Designing a Small Binder for a Winged Helix-Turn-Helix Regulator

The surface this binder covers is mostly helical. It runs from a largely nonpolar patch near the target's N-terminus, edged with arginines, to a later helical stretch where leucines and a tryptophan lie among charged side chains. The target is a winged helix-turn-helix transcriptional regulator from the Terrabacteria group, possibly one domain of the full protein. All structures and binding effects described here are computed, and none has been measured.

Target sequence: MDESLRAVADPTRRAILRLVRDGELPAGEIAMHFPSISRPAVSQHLRVLTDAGLVDVRPQGNRRLYRWRREGLRDAAAFVDELWSDRLARLKAAAEREEWPERGRAARAHERSSKKERRR

Starting binder sequence: SELRKIVKKLFKEAFGYELEDEEEIEKYVEIGRIVKKVAKKEGLSKEEAKELFIPLAKKKILADLQ

Predicted structure:
Amino acid sequence: MDESLRAVADPTRRAILRLVRDGELPAGEIAMHFPSISRPAVSQHLRVLTDAGLVDVRPQGNRRLYRWRREGLRDAAAFVDELWSDRLARLKAAAEREEWPERGRAARAHERSSKKERRR
Amino acid sequence: SELRKIVKKLFKEAFGYELEDEEEIEKYVEIGRIVKKVAKKEGLSKEEAKELFIPLAKKKILADLQ
């Protein structure tokens, strides 16, 4: 399993990434955006993101600044696409058609009508 | 609710995260509903349905981030 996808399965970690998408923030400022979460928990989230290659850390004096490393997630998305077999791709496409009903009707409705009765 | 339990279990098995937030749970339950419908229509086994859910959930995780 891709370490990056496991890291971002947590919605709090996704929110942290979005927060540092366009700029750098120290851990204390990041924590202010998540008041229901302890400061040690925020630090652990940042460690998980850093270890997964999704966040870079830059020292600034006595502080550490965190920012999103976009390359880490882009690589993970490409890797996931490479792992899926042709069969999974067909089933995935079928599932996506259920959300887009216009196309799903073609082949399967045709087979039902010809085996109607066996009495006569 | 049975579907919710199944979806939470699959998500934890696949991604190591226990879904607790109701808004998040509902996102993946919606995927579970679609997978259940396709599985019934196509005659998929339980394992095949799980193999369909996981890549759809991965795609949803990535879309929510981007």
């Amino acid at each position: 399993m891709d370490e990056s996808l496991r890291a971002v399965a947590d919605p709090t970690r996704r929110a942290i990434l979005r927060l540092v998408r366009d700029g750098e923030l120290p851990a204390g400022e990041i924590a202010m955006h998540f008041p229901s979460i302890s400061r040690p928990a925020v630090s652990q989230h940042l460690r998980v993101l850093t270890d997964a290659g999704l966040v870079d850390v830059r020292p600034q004096g006595n502080r550490r600044l965190y920012r999103w490393r976009r390359e880490g997630l882009r690589d993970a998305a490409a890797f996931v696409d490479e792992l899926w077999s042709d069969r999974l791709a067909r089933l995935k496409a079928a599932a996506e058609r259920e959300e887009w009903p216009e196309r799903g009707r073609a082949a399967r409705a045709h087979e039902r009508s010809s085996k109607k009765e066996r009495r006569r | 609710s049975e579907l919710r339990k199944i979806v939470k279990k699959l998500f934890k098995e696949a991604f190591g995260y226990e879904l607790e937030d109701e808004e998040e749970i509902e996102k993946y339950v919606e995927i579970g509903r679609i997978v259940k419908k396709v599985a019934k229509k196509e005659g998929l086994s339980k394992e095949e349905a799980k193999e369909l859910f996981i890549p759809l959930a991965k795609k949803k995780i990535l879309a929510d981030l981007q």

The binder has 66 residues and three helices, the third lying along much of this surface. Each trial is compared with the baseline, the best design so far, which at first is the starting sequence. Every swap is made in the binder.

Leu56, in the binder's third helix, rests against the target's Lys92. If we change Leu56 to Glu, does predicted binding go down? No, it holds about steady, and the baseline stays. The glutamate still touches Lys92 and adds a salt bridge to it, but the pose shifts and the binder's Glu24 leaves the target's Pro11. The gain and the loss may roughly cancel.

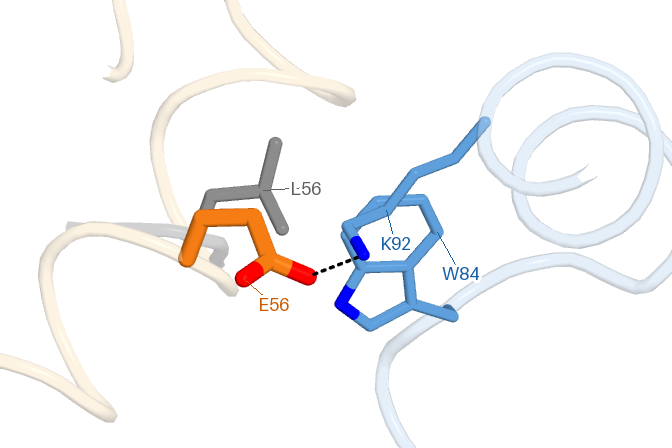
Leu56 to Glu near the target's Trp84 and Lys92, with the old binder laid onto the new pose, the old side chain gray, the new one orange and target residues blue. The close-ups each come from a single predicted structure, whose polar contacts are dashed; the text goes by what most predictions agree on, which may be fewer bonds.

Glu24, in the second helix, touches the target's Pro11 and forms a salt bridge with its Arg14. After Glu24 to His, is binding expected to fall? Yes, it falls, and the swap is dropped. The variant has no reliable pose from which to read contacts. Histidine carries no negative charge, so losing the pairing with Arg14 is a likely cause.

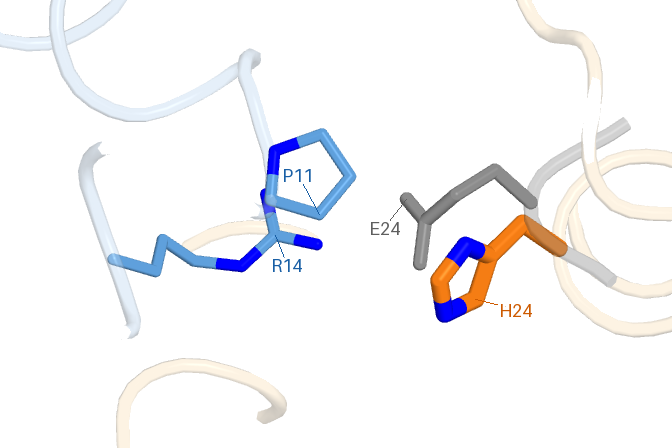
Glu24 to His, with the target's Pro11 and Arg14.

Leu65, at the end of the third helix, nestles among the target's Val8, Arg14, Leu17, Trp68 and Leu73, while a backbone hydrogen bond links it to Arg21. How would you describe the effect of Leu65 to Lys on the bound state? The modelled complex is greatly destabilised, so leucine stays. No convincing arrangement emerges. A mostly oily pocket bordered by arginine is probably a costly place to put a positive charge.

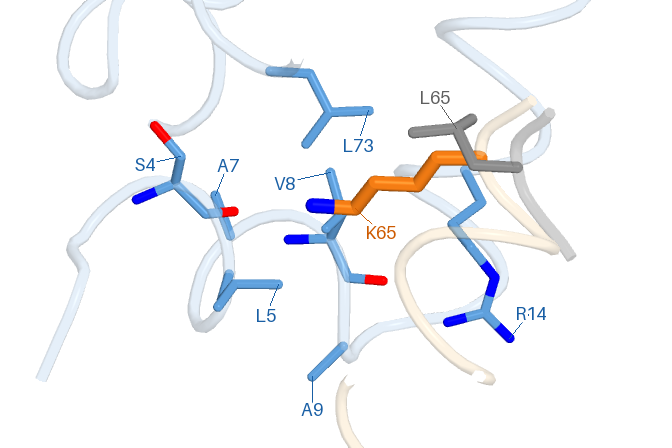
Leu65 to Lys, laid onto the earlier design's pose, with target residues including Val8, Arg14 and Leu73.

Glu42, in the second helix, has no consistent contact with the target in this baseline. Would Glu42 to Ile hurt how the binder sticks? Yes, it is predicted to hurt badly, and it is discarded. The binder can no longer be placed with confidence, and the contacts offer no explanation.

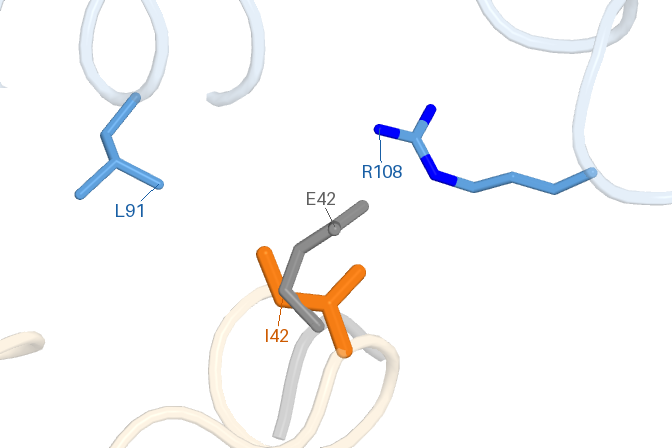
Glu42 to Ile, laid onto the earlier design's pose, near the target's Leu91 and Arg108.

Return to Glu24, which meets the target's Pro11 and Arg14. What does Glu24 to Ile do to affinity? It lowers predicted affinity sharply, and glutamate remains. The pose is again uncertain. Isoleucine could in principle lie against a proline, but like histidine it cannot balance the arginine, which suggests that the charge matters here.

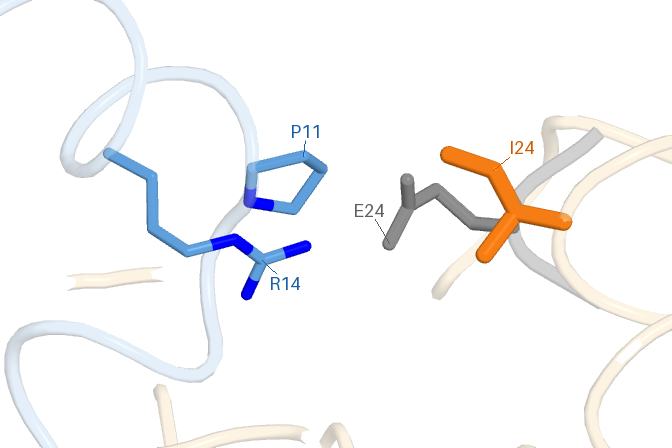
Glu24 to Ile, laid onto the earlier design's pose, with the target's Pro11 and Arg14.

Phe11, in the first helix, leans on the target's Ala9. Up, down or flat: predicted binding after Phe11 to Trp? Down, so the baseline stands. No dependable pose is found. The larger indole ring may not fit where the phenyl ring sits, either against the target or within the binder's own fold.

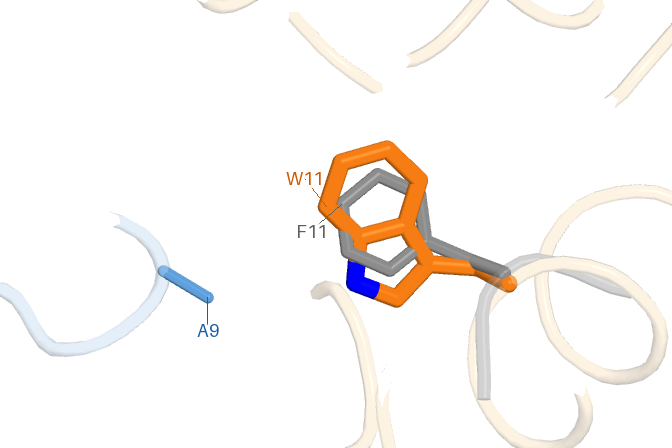
Phe11 to Trp beside the target's Ala9.

Glu42 still has no steady partner on the target. If we change Glu42 to Val, does binding go down? Yes, it drops in the prediction, though less than with isoleucine, and the swap is set aside. The pose is unresolved and the contacts give no reason. Both replacements are nonpolar and branch close to the backbone, so they may suit this helix less well than glutamate does.

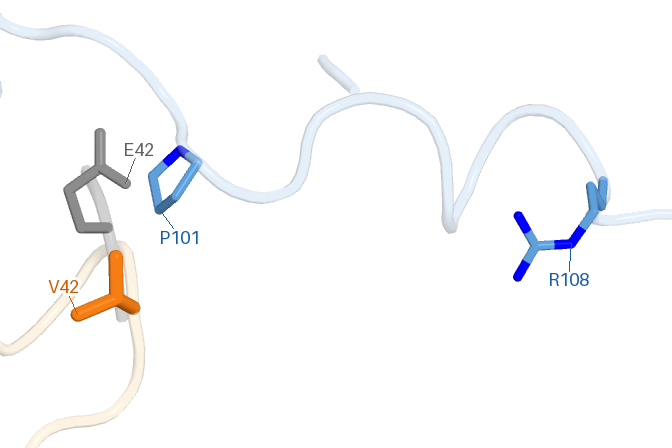
Glu42 to Val, with the target's Pro101 and Arg108.

Lys58, in the third helix, lies against the target's Leu5 and Val80. After Lys58 to Asn, is binding expected to weaken? No, it stays about level, and the baseline is unchanged. Asparagine keeps both contacts. Elsewhere, the binder's Leu56 reaches the target's Trp84, Glu24 slips off Pro11, and Lys27 moves away from the like-charged Arg14. Lysine's length and charge appear dispensable here.

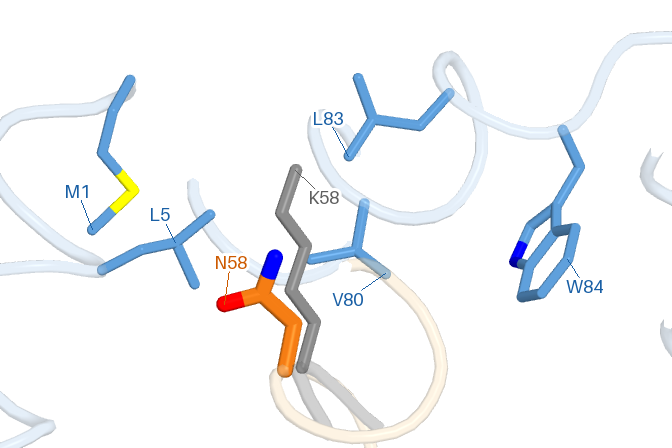
Lys58 to Asn among the target's Met1, Leu5, Val80, Leu83 and Trp84.

Lys59, in the third helix, forms a salt bridge with the target's Glu96 but also presses against its positively charged Lys92. Leu65 fills the pocket around the target's Val8, Leu17 and Trp68. How do Lys59 to Ser and Leu65 to Ile together affect the bound state? It is predicted to be stabilised, and this design becomes the baseline.

Ser59 only grazes Val80 and Lys92. Ile65 keeps the pocket contacts, apart from Leu73, and the backbone bond to Arg21. Relief of the repulsion between lysines is a plausible reason, as is a different fit in the pocket, but neither swap can be credited alone.

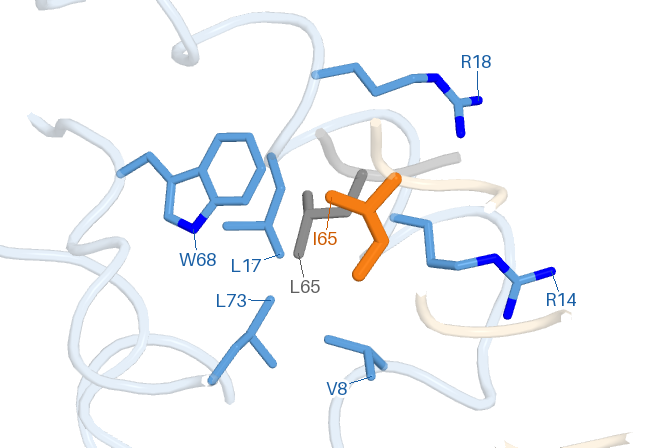
Leu65 to Ile amid the target's Val8, Arg14, Leu17, Arg18, Trp68 and Leu73.

The binder's Ser59 now just brushes the target's Val80 and Lys92. Would Ser59 to Glu hurt binding? No, it is expected to help, and it is carried into the baseline. Glutamate packs against Val80 and Trp84, hydrogen bonds to Trp84 and forms a salt bridge with Lys92, while the binder's Leu62 gains contact with Ala77. These additions seem to outweigh the nearby negative charges of the target's Asp81 and Glu96.

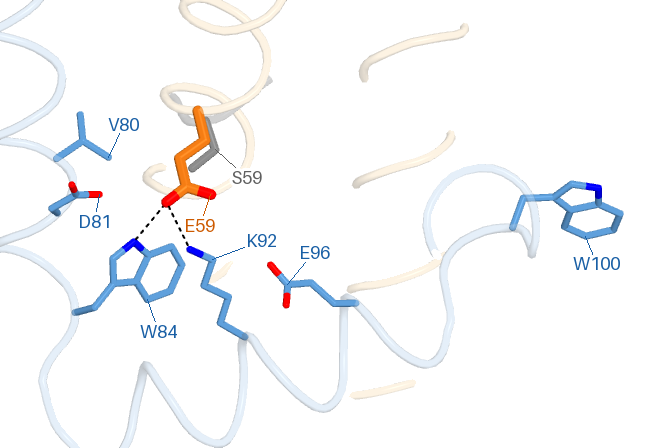
Ser59 to Glu, with target residues including Val80, Asp81, Trp84, Lys92 and Glu96.

Leu52, in the third helix, touches both Trp84 and Leu91 of the target in this baseline. What does Leu52 to Val do to affinity? Computed affinity falls steeply, so leucine is kept. Valine reaches only Leu91. The binder's Glu59 also loses its hydrogen bond to Trp84, and Glu42 loses a contact it had picked up with Leu91. The shorter side chain probably cannot span the two nonpolar partners, loosening its neighbours as well.

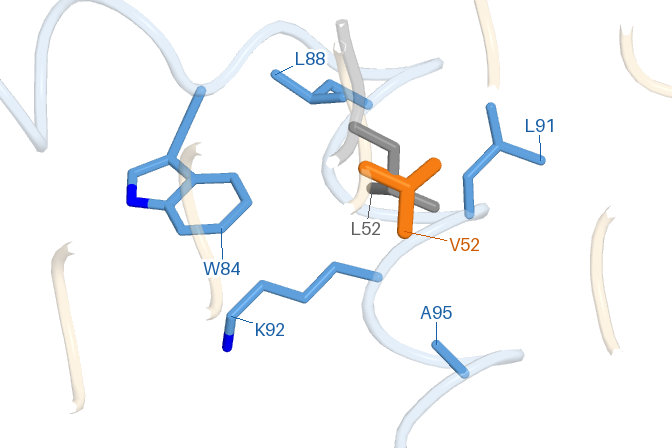
Leu52 to Val, with the target's Trp84, Leu88, Leu91, Lys92 and Ala95.

Pro55, also in the third helix, sits against the target's Trp84. Up, down or flat: binding after Pro55 to Asp? Down, by the prediction, and proline stays. Aspartate still touches Trp84, but the binder's Leu52 and Leu56 lose hold of it and the Glu59 hydrogen bond disappears. Proline's compact ring, or the shape it gives the helix, may help these neighbours gather around the tryptophan.

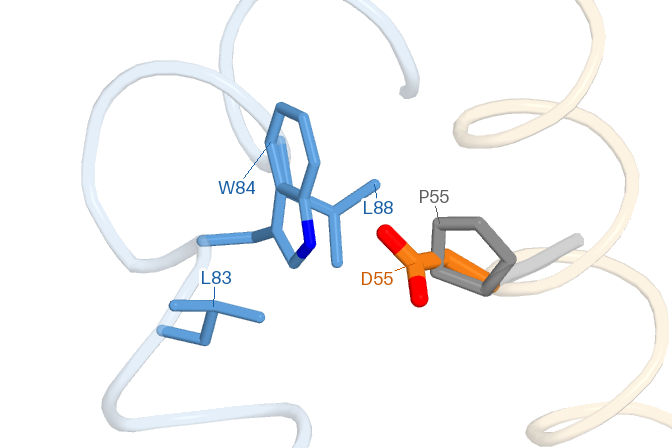
Pro55 to Asp near the target's Leu83, Trp84 and Leu88.

Glu48, early in the third helix, forms a salt bridge with the target's Arg87. If we change Glu48 to Lys, does predicted binding go down? Yes, it drops, and the swap is not kept. Lysine puts a positive charge next to Arg87, and turning attraction into repulsion is the likely cost. A new contact between the binder's Lys58 and the target's Leu83 does not make up for it.

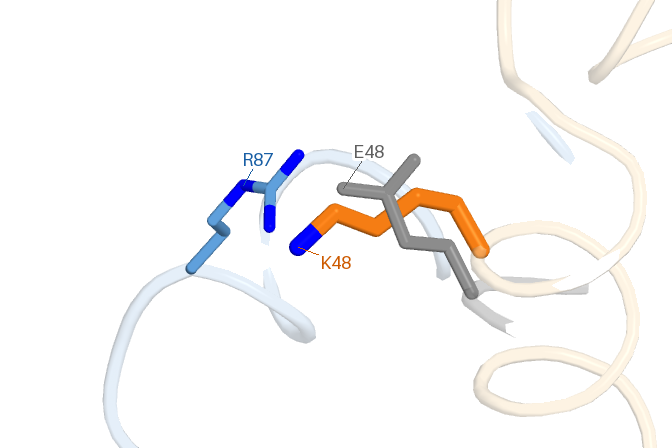
Glu48 to Lys beside the target's Arg87.

Consider Leu52 again, bridging the target's Trp84 and Leu91. After Leu52 to Ile, is binding expected to decline? Yes, severely, and the baseline holds. The variant yields no trustworthy pose. Isoleucine matches leucine in size but, like valine, branches next to the backbone, so the site seems to depend on shape as well as oiliness.

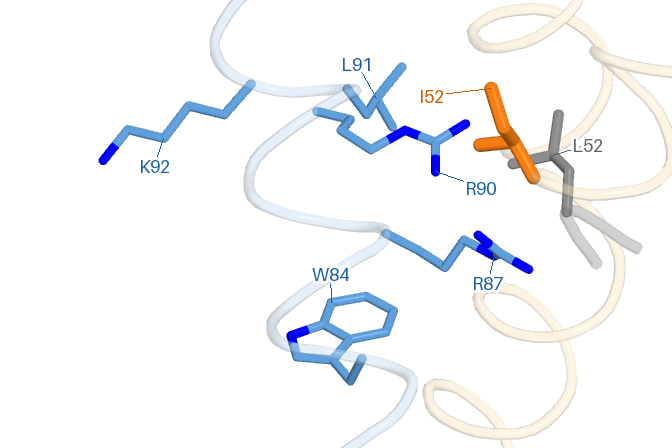
Leu52 to Ile, with the target's Trp84, Arg87, Arg90, Leu91 and Lys92.

Pro55 remains against the target's Trp84. How would you describe the effect of Pro55 to Lys on the complex? It is destabilised in the model, and the swap is dropped. Lysine forms a salt bridge with Asp81 and touches Trp84 and Lys92. However, the binder's Leu56 and Glu59 lose their hold on Trp84, while Leu52 and Glu59 now pack against Lys92. Either charge at position 55 disturbs the cluster around the tryptophan, which apparently matters more than an extra salt bridge.

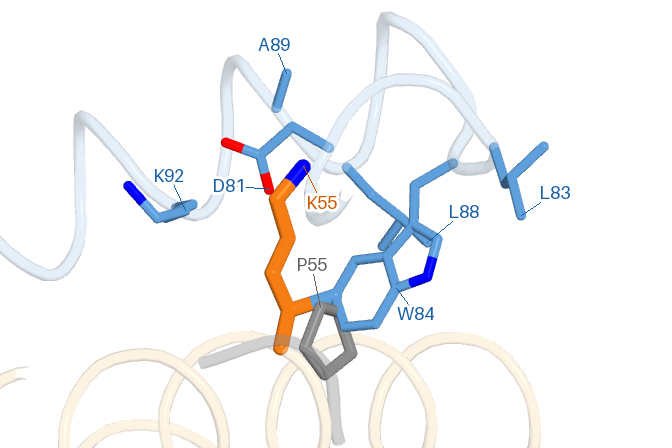
Pro55 to Lys, with target residues including Asp81, Trp84 and Lys92.

With Leu52 still between the target's Trp84 and Leu91, would Leu52 to Lys hurt binding? Yes, it is predicted to hurt a great deal, and leucine stays. No clear pose results. Lysine has enough length, but it lacks leucine's forked nonpolar tip and probably brings an unwelcome charge close to the target's Arg87 and Lys92.

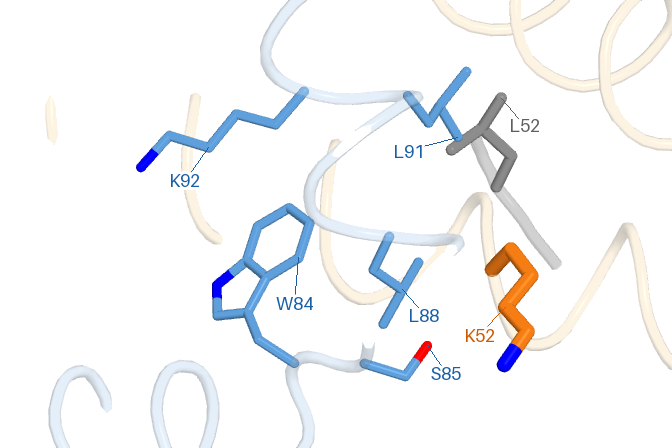
Leu52 to Lys among the target's Trp84, Ser85, Leu88, Leu91 and Lys92.

Val38, in the second helix, rests on the target's Ala94 and Ala95, while Glu59 engages its Val80, Trp84 and Lys92. What do Val38 to Phe and Glu59 to Ser together do to affinity? They lower predicted affinity greatly, and neither is kept.

Phe38 lands on Leu91 instead, and Ser59 has no lasting contact. The binder's Leu56 also reaches Leu91, while Glu42 and Leu44 lose it and the bridge from Glu48 to Arg87 breaks. Serine has already proved less favorable than glutamate at 59, and the bulky ring may add to the loss by displacing its neighbours, though it is not tested alone.

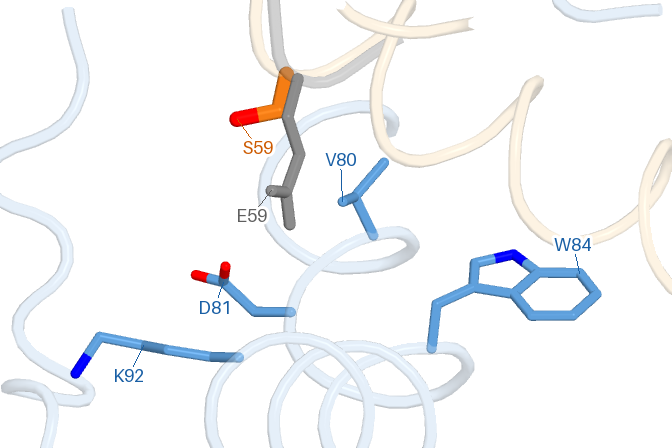
Glu59 to Ser, with the target's Val80, Asp81, Trp84 and Lys92.

Phe15, in the first helix, touches the target's Ala9, and Glu59 holds its contacts with Val80, Trp84 and Lys92. Up, down or flat: predicted binding after Phe15 to Leu with Glu59 to Ala? Far down, leaving the baseline as it is.

Leu15 meets Leu5 instead, and Ala59 scarcely reaches Val80. The pose shifts, taking the binder's Ile34 off Glu99 and its Glu42 and Leu44 off Leu91. Losing the glutamate's interactions probably contributes, but the share due to each swap is unknown.

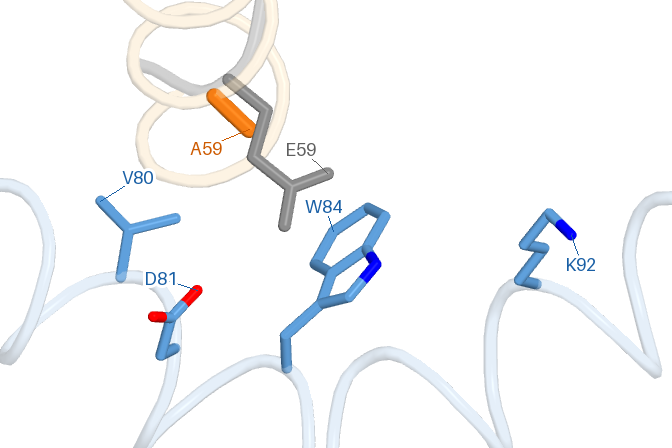
Glu59 to Ala, with the target's Val80, Asp81, Trp84 and Lys92.

In this baseline, Lys58 lies against the target's Leu5 and Val80 and forms a salt bridge with its Asp2. If we change Lys58 to Ala, does binding go down? No, it is predicted to rise strongly, and this becomes the baseline. Alanine gives up the salt bridge but keeps both nonpolar contacts, and the binder's Phe15 gains the target's Met1.

A small, nonpolar, helix-friendly residue may sit more snugly against this oily patch. Asparagine made little difference on an earlier baseline, so removing the charge may not be enough by itself.

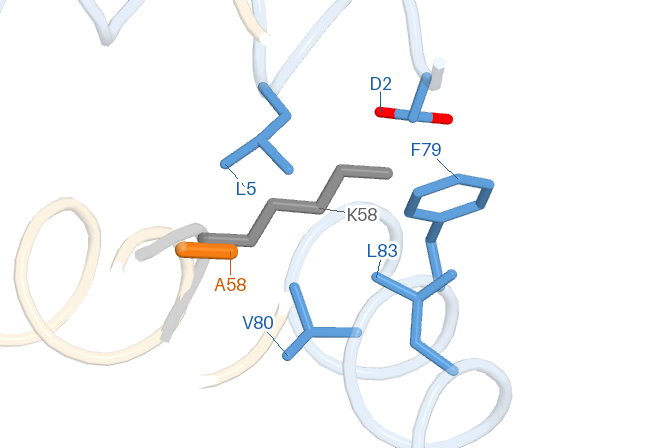
Lys58 to Ala, with the target's Asp2, Leu5, Phe79, Val80 and Leu83.

That design is the best overall, with a confidently modelled interface and far better predicted binding than the start. It carries Lys58 to Ala, Lys59 to Glu (by way of serine) and Leu65 to Ile.

Final binder sequence: SELRKIVKKLFKEAFGYELEDEEEIEKYVEIGRIVKKVAKKEGLSKEEAKELFIPLAAEKILADIQ

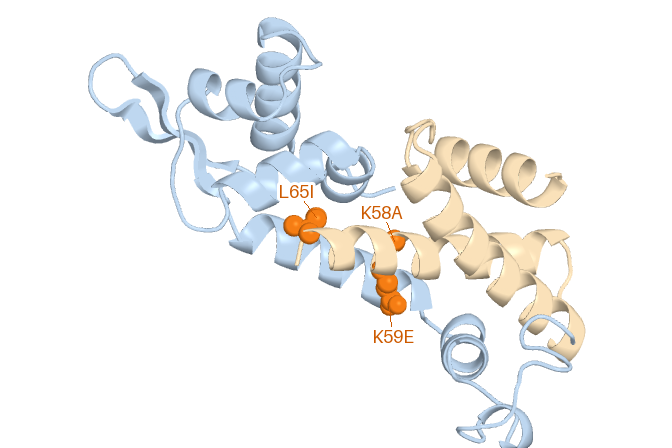
The final complex, with the target pale blue, the binder pale orange and the side chains that differ from the start as orange spheres.

The predictions favor a binder whose third helix carries the interface with well-fitted nonpolar side chains. They favor leucine at 52 across the target's Trp84 and Leu91, proline at 55 against Trp84, and alanine at 58 against Leu5 and Val80. At 65 they favor isoleucine or leucine in the pocket formed by the target's Val8, Leu17, Trp68 and Leu73. In the first helix, phenylalanine at 11 is preferred to tryptophan against the target's Ala9.

Around this packing, the predictions favor glutamates facing the target's positive charges: 24 with Arg14, 48 with Arg87, and 59 with Lys92, where it also hydrogen bonds to Trp84. They disfavor lysine at 48, 52 or 65, either charge at 55, and valine or isoleucine at 42 or 52. An added salt bridge is no guarantee of better predicted binding, especially if it disturbs the packing around the target's Trp84.